A binder at this site has to cover exposed hydrophobic side chains on a helix rich in lysine and arginine, while also meeting strands where acids and bases lie side by side. The target is a DUF3006 domain-containing protein from Lactonifactor, possibly a single domain of it, and the binder is a 92-residue helical miniprotein. All structures and outcomes here are computed predictions about the interface, not measurements.

Target sequence: MEDKKKWIVDRIEGAFAVCETLQKKMEEIPLDTLDFRPKEGDVLREKEGVLYRDESATEERKKEIRNKFSKLLKK

Starting binder: MSLAGLSRRERMRTLRRLVRSIPNYADGRRLVRRLGIDPEEYGIDSLTELREFLIEMVETEDEMEARGERLSRRARRLLRRVVRAILEYAAQ

Backbone model:
């Protein structure tokens, strides 16, 4: 626990979002504790005990992956 | 496994499903290293990120085949090899 907690949604399995933590470990978050539907690649953050999707960070992360891919193709 | 007879949309759905079924970083790393790619060189060190990297490649291959993207011969060959490697992995 957990200054600046962040989760990256890896996959949805049944009633759980399986998320990667900053420590590179997988945690299961019950979907019924979320007031939104998470998707693979979403960046989740916490404010006052409530998890939310960080839309800006999610889009930024997608751009970073595209940039890495662009570097691969230029070789 | 074969993609023959699938619509473009079905083909992409299948390939995304196969990438998402990769169970751990070691398996994904082994898959991309067969293509000559070292994921750590690009700062990719998690399963989630590696699968997203593969999805980006598969999506680009699909656009290349549909629209004739201006990619080098090397890049086009690499992208087609990615699709083949995913199918081979899934057949194991």
């Amino acid at each position: 626990m957990e200054d600046k907690k962040k989760w990256i949604v890896d996959r949805i399995e049944g009633a759980f979002a399986v998320c990667e933590t900053l420590q590179k470990k997988m945690e299961e978050i019950p979907l019924d504790t979320l007031d939104f539907r998470p998707k693979e690649g979403d960046v989740l953050r916490e404010k006052e005990g409530v998890l939310y999707r960080d839309e800006s960070a999610t889009e930024e992360r997608k751009k970073e992956i595209r940039n890495k891919f662009s570097k691969l193709l230029k070789k | 496994m074969s993609l023959a007879g699938l619509s473009r949309r079905e083909r992409m759905r299948t390939l995304r499903r196969l990438v998402r079924s990769i169970p751990n970083y070691a398996d994904g790393r082994r898959l991309v290293r067969r293509l000559g790619i070292d994921p750590e060189e690009y700062g990719i060190d998690s399963l989630t990120e590696l699968r997203e990297f593969l999805i980006e490649m598969v999506e680009t291959e699909d656009e290349m085949e549909a629209r004739g993207e201006r990619l080098s011969r090397r890049a086009r060959r690499l992208l087609r090899r990615v699709v083949r490697a995913i199918l081979e992995y899934a057949a194991q």

The binder's helix 3 spans the site, from target Asp10 on the strands to target Ile65, Phe69 and Leu72 on the helix. Each variant is made from the parent, meaning the best design so far.

The change p.Glu56Leu replaces a helix 3 glutamate that rests against target Phe69. The modelled interaction gets stronger, and this variant becomes the parent. Leucine keeps that contact and adds target Ile65 and Arg66, probably because a branched hydrocarbon suits this largely nonpolar patch better than a carboxylate does.

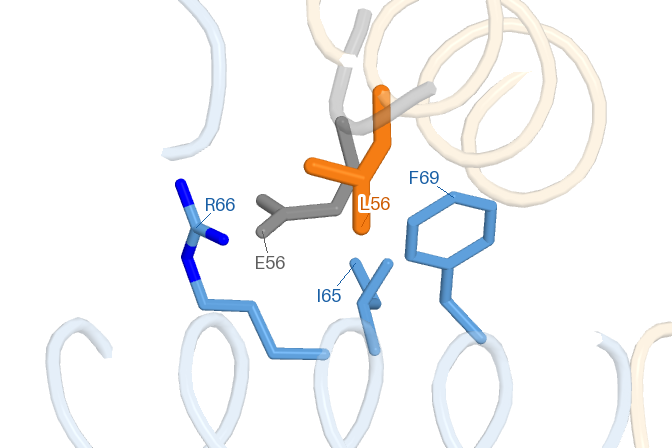
The p.Glu56Leu change, with the old side chain in gray, the new one in orange, and target Ile65, Arg66 and Phe69 in blue. The close-ups each come from a single predicted structure, whose polar contacts are dashed; the text follows the consensus of the predictions, so the two can differ.

In helix 4, p.Ala91Ser alters a residue with no lasting target contact. The prediction is essentially unchanged, and the parent stays. Serine's hydroxyl finds no target partner either.

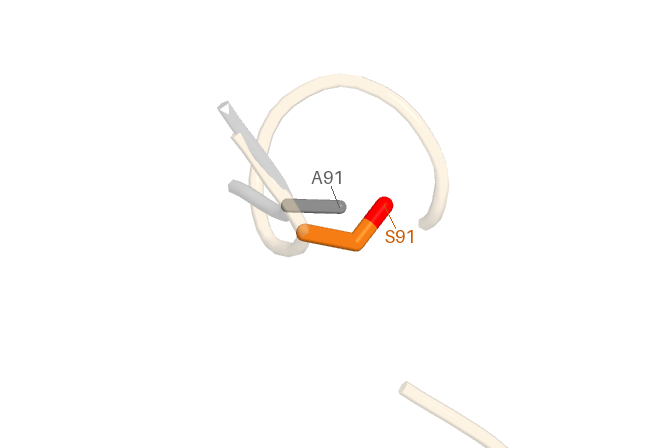
The p.Ala91Ser change, with no target residue near enough to draw.

With p.Leu47Asn, helix 3 exchanges a leucine that grazes target Glu20. The modelled interaction holds level, so leucine is kept. Asparagine makes no stable contact, but there was apparently little to lose.

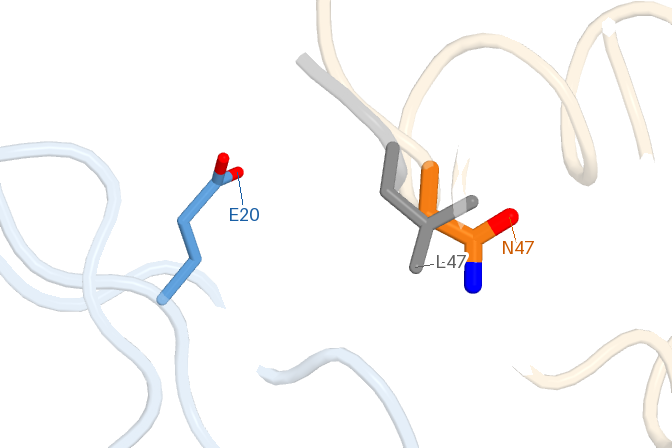
The p.Leu47Asn change beside target Glu20.

The change p.Ile37Val shortens a loop residue lying against target Leu72. It is expected neither to help nor to hurt, and is set aside. Valine still reaches that leucine, which may be enough, although binder Tyr42, Met57 and Leu79 lose some packing.

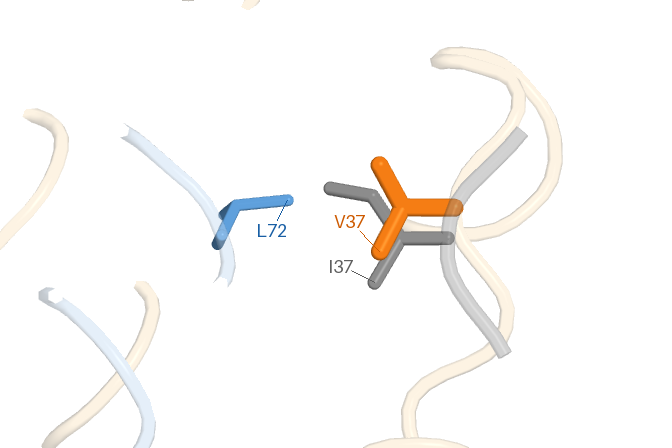
The p.Ile37Val change with target Leu72.

In another loop, p.Ser72Val replaces a serine that brushes target Leu73. The outcome is about the same, and serine stays. Valine has no persistent contact, suggesting a peripheral position.

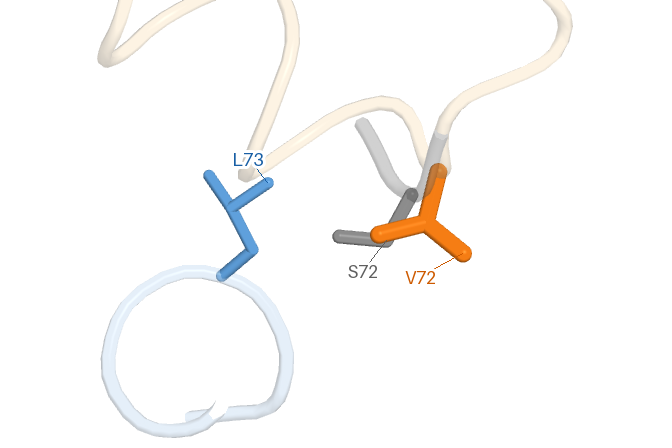
The p.Ser72Val change near target Leu73.

The helix 3 change p.Thr60Val swaps hydroxyl for methyl on a residue touching target Phe69. The modelled interaction gets weaker, so threonine is retained. Valine still meets the ring, and binder Glu63 gains a salt bridge to target Arg66, but binder Met57 leaves target Leu72. Disturbed packing nearby may outweigh the added hydrophobicity.

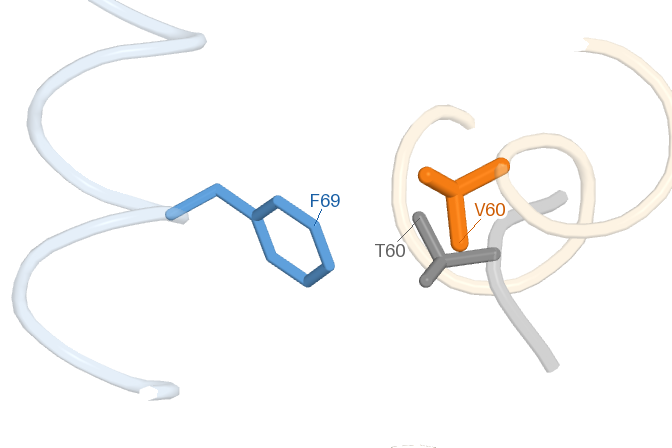
The p.Thr60Val change with target Phe69.

The variant p.Glu49Arg/p.Leu56Phe/p.Leu78Met spans helices 3 and 4. In the parent, Glu49 pairs with target Lys68 and touches target Ile65, Leu56 covers target Ile65, Arg66 and Phe69, and Leu78 meets target Leu72. The combination is expected to hurt and is dropped. Arg49 pairs with target Glu64 but sits near positively charged target Arg61 and Lys68, Phe56 trades target Ile65 for Leu73, and Met78 disengages. Binder Gly43 also loses its hydrogen bond to target Lys68. Repulsion and altered packing are both plausible causes, and no single change can be blamed.

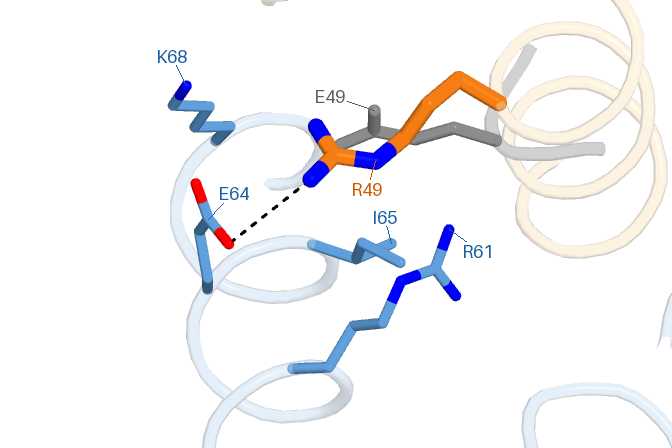
The p.Glu49Arg change among target Arg61, Glu64, Ile65 and Lys68.

In p.Asp45Thr/p.Arg51Ile/p.Arg74Tyr, all the old residues are charged. Binder Asp45, in a loop, pairs with target Lys24, and Arg51 of helix 3 pairs with target Asp10. Arg74 of helix 4 hydrogen-bonds to the backbone of target Leu72, Leu73 and Lys75. The modelled interaction weakens, and the parent stands. Thr45 loses contact, Ile51 only skims target Asp10, and Tyr74 keeps just the packing against target Lys75. The combined loss of polar links probably explains the decline.

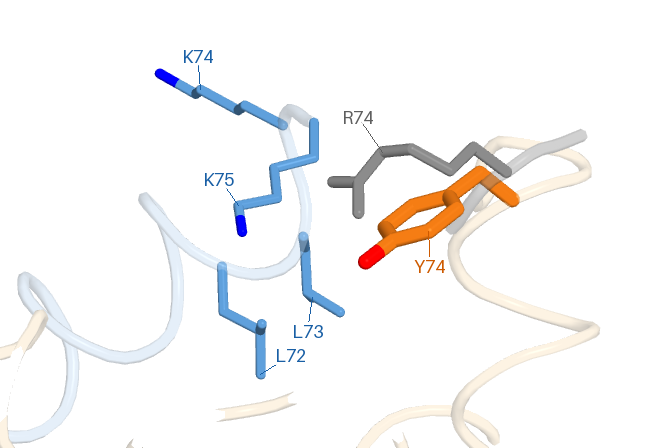
The p.Arg74Tyr change with target Leu72, Leu73, Lys74 and Lys75.

The change p.Arg51His replaces the helix 3 arginine that bridges to target Asp10 while lying close to target Arg11. The modelled interaction gets much stronger, making this the new parent. Histidine hydrogen-bonds to target Asp10, and binder Arg20, in helix 1, now engages that aspartate through a salt bridge, packing and a bond to its backbone. A smaller, mostly neutral side chain likely relieves repulsion from target Arg11 and admits Arg20. Isoleucine also removed the charge, but offered no hydrogen bond and came with other changes.

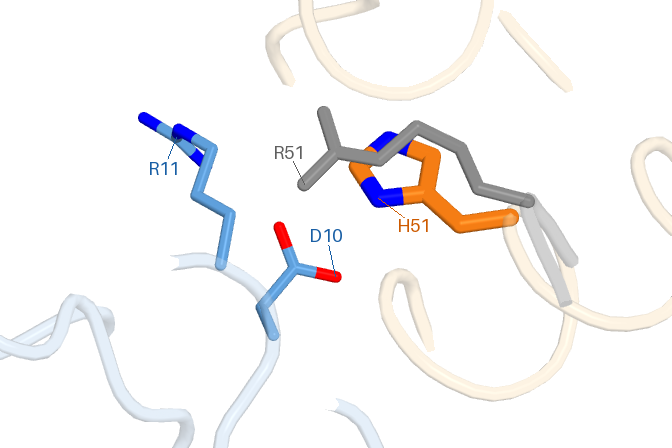
The p.Arg51His change with target Asp10 and Arg11.

With p.Asp45Trp, a bulky ring replaces the loop aspartate paired with target Lys24. The prediction hardly moves, and aspartate remains. Tryptophan finds no steady partner, and binder Glu49 loses its salt bridge to target Lys68. These ion pairs may be worth little, as is common where water competes for the charges.

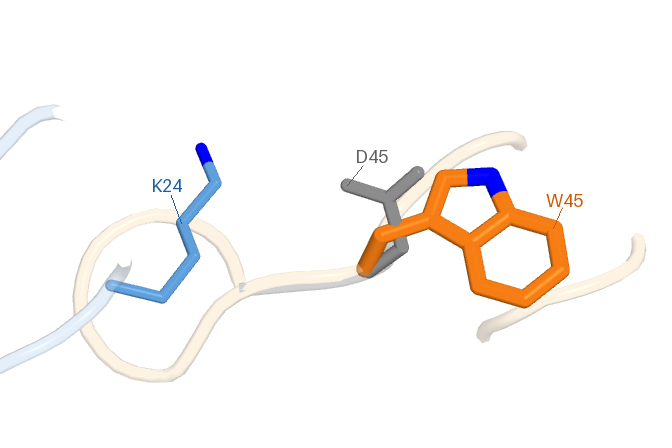
The p.Asp45Trp change near target Lys24.

In helix 3, p.Phe53Leu alters a residue nestled against target Lys68, Phe69 and Leu72. The expected effect is neutral, so the parent is kept. Leucine still covers target Phe69 and Leu72, suggesting that hydrophobic coverage matters more here than aromaticity.

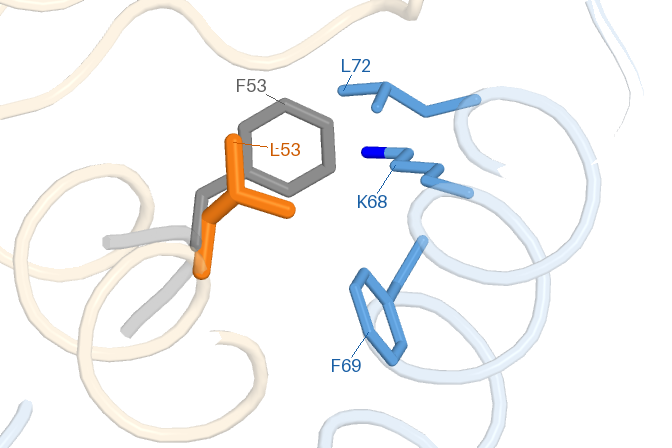
The p.Phe53Leu change with target Lys68, Phe69 and Leu72.

The change p.Gly43Tyr adds a side chain to a loop residue whose backbone hydrogen-bonds to target Lys68. The modelled interaction is about as strong as before, and glycine stays. A few contacts elsewhere lapse, but this bond survives, presumably because it needs only the main chain.

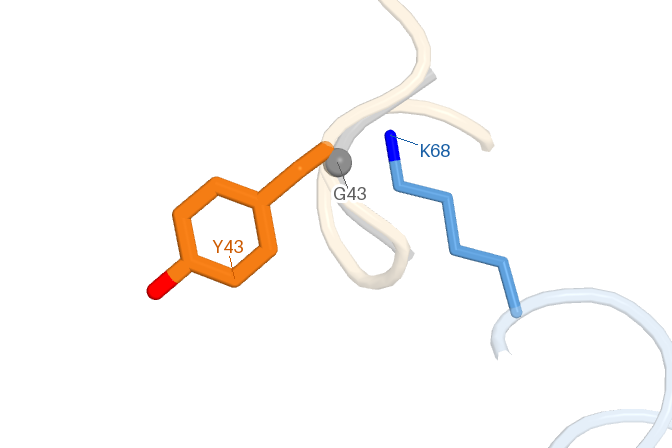
The p.Gly43Tyr change beside target Lys68.

The change p.Leu47Ala trims a helix 3 leucine that, in this parent, touches target Met26 and bonds through its backbone to target Glu20. It makes no appreciable difference to the prediction and is not adopted. Alanine keeps the backbone bond and loses the methionine contact, which therefore seems dispensable.

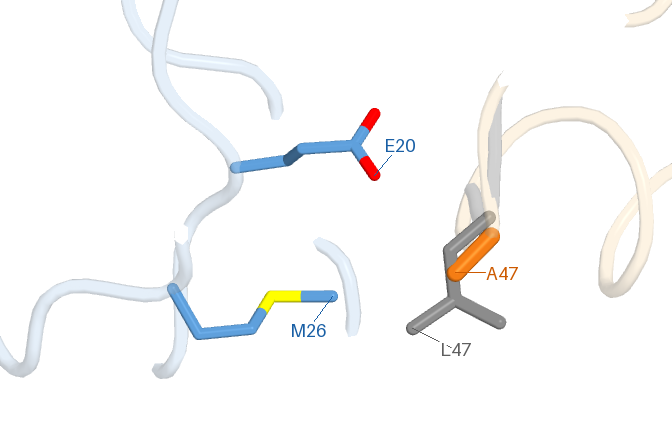
The p.Leu47Ala change with target Glu20 and Met26.

In p.Thr48Arg/p.Ser72Thr/p.Leu79Phe, the helix 3 threonine sits against target Ile8, Asp10 and Glu20, hydrogen-bonding to the glutamate. The loop serine grazes target Leu73, and the helix 4 leucine rests on it. The modelled interaction gets much weaker, and the variant is discarded. Arg48 forms a salt bridge with target Glu20 but approaches target Arg61, which loses its pairing with binder Glu52. Thr72 makes no lasting contact, while Phe79 touches target Phe69 and Leu73. Bulk and positive charge at position 48 are a plausible cause, though no variant isolates them.

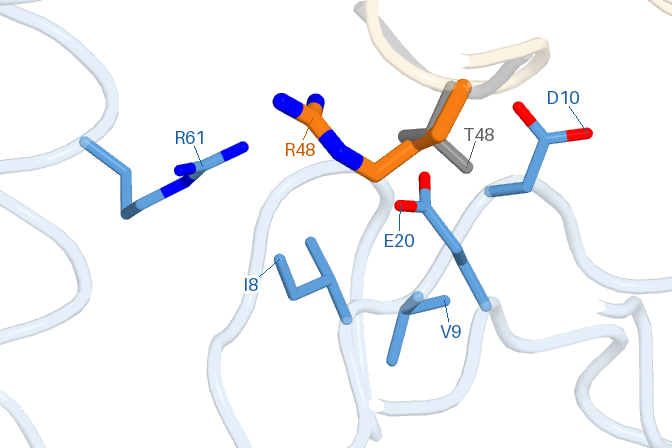
The p.Thr48Arg change among target Ile8, Val9, Asp10, Glu20 and Arg61.

The change p.Gly43His again replaces the loop glycine bonded to target Lys68. Neither gain nor loss is expected, and the parent carries on. As with tyrosine, the backbone bond persists, so the side chain appears to matter little.

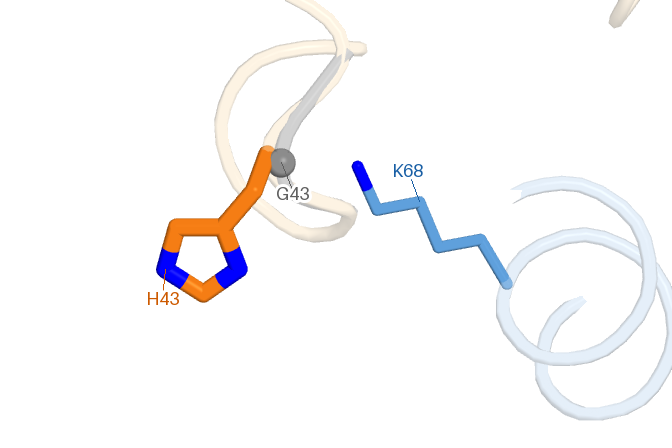
The p.Gly43His change beside target Lys68.

In helix 2, p.Leu35Ile alters a residue lacking any stable target contact. The modelled interaction stays level, and leucine is retained. Isoleucine likewise remains out of the interface.

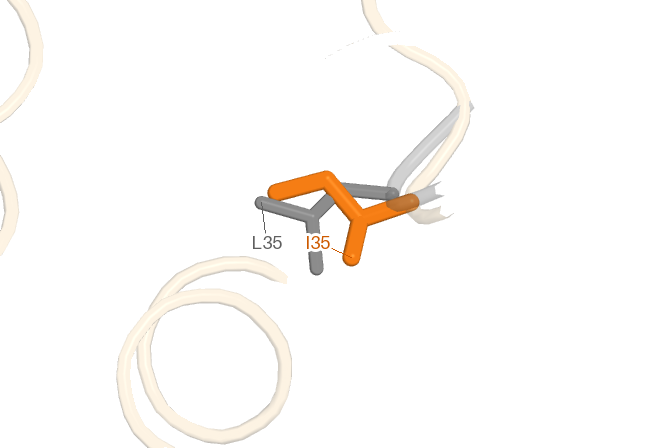
The p.Leu35Ile change, with no target residue within drawing distance.

The variant p.Asp27Ala/p.Ser46Gly/p.Ile86Val alters residues of helices 2 and 4 that do not engage the target, plus a loop serine that hydrogen-bonds to target Glu20 and touches target Lys24. Together the changes are expected to help, and all are carried forward. Ala27 and Val86 remain out of contact, Gly46 only brushes the serine's former partners, and binder Arg20 loses its packing against target Asp10. The contacts do not explain the gain, and no single change can be credited.

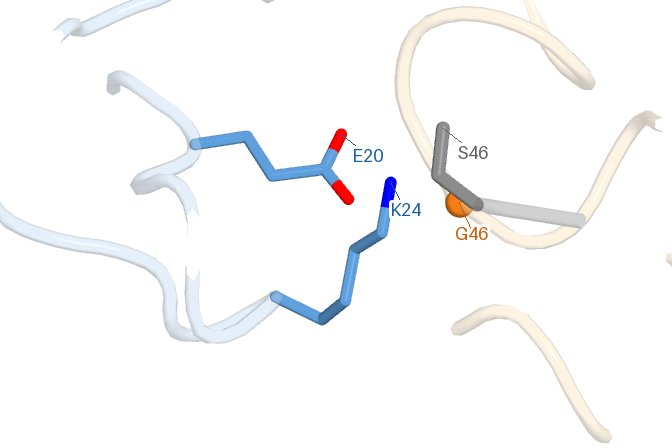
The p.Ser46Gly change near target Glu20 and Lys24.

The best design overall is thus p.Asp27Ala/p.Ser46Gly/p.Arg51His/p.Glu56Leu/p.Ile86Val. Its interface is confidently predicted, and its modelled interaction is much stronger than the starting binder's.

Final binder: MSLAGLSRRERMRTLRRLVRSIPNYAAGRRLVRRLGIDPEEYGIDGLTELHEFLILMVETEDEMEARGERLSRRARRLLRRVVRAVLEYAAQ

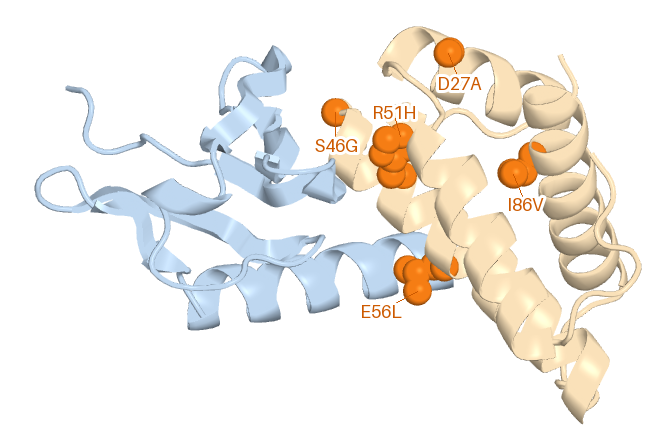
The whole final complex, with the target in pale blue, the binder in pale orange, and side chains that differ from the start as orange spheres.

Against the target's helix, the predictions favor hydrophobic cover for Ile65, Phe69 and Leu72. The binder supplies it through leucine at 56, phenylalanine or leucine at 53, and support from Ile37, Tyr42, Met57 and Leu78. Extra hydrophobicity is not always favored, since threonine does better than valine at binder position 60.

Against the strands, the predictions favor compact hydrogen-bonding residues: binder His51 facing target Asp10, and binder Thr48 between target Asp10 and Glu20. The best design also pairs binder Arg20 with target Asp10 and Glu40, binder Glu49 and Glu52 with target Lys68 and Arg61, and binder Arg74 with the target's C-terminal backbone, though these were not tested singly. Binder positions 43, 45 and 47 tolerate quite different side chains. The predictions disfavor arginine near the target's own positive charges, most clearly at binder position 51 and, on the weaker evidence of combined changes, at 48 and 49.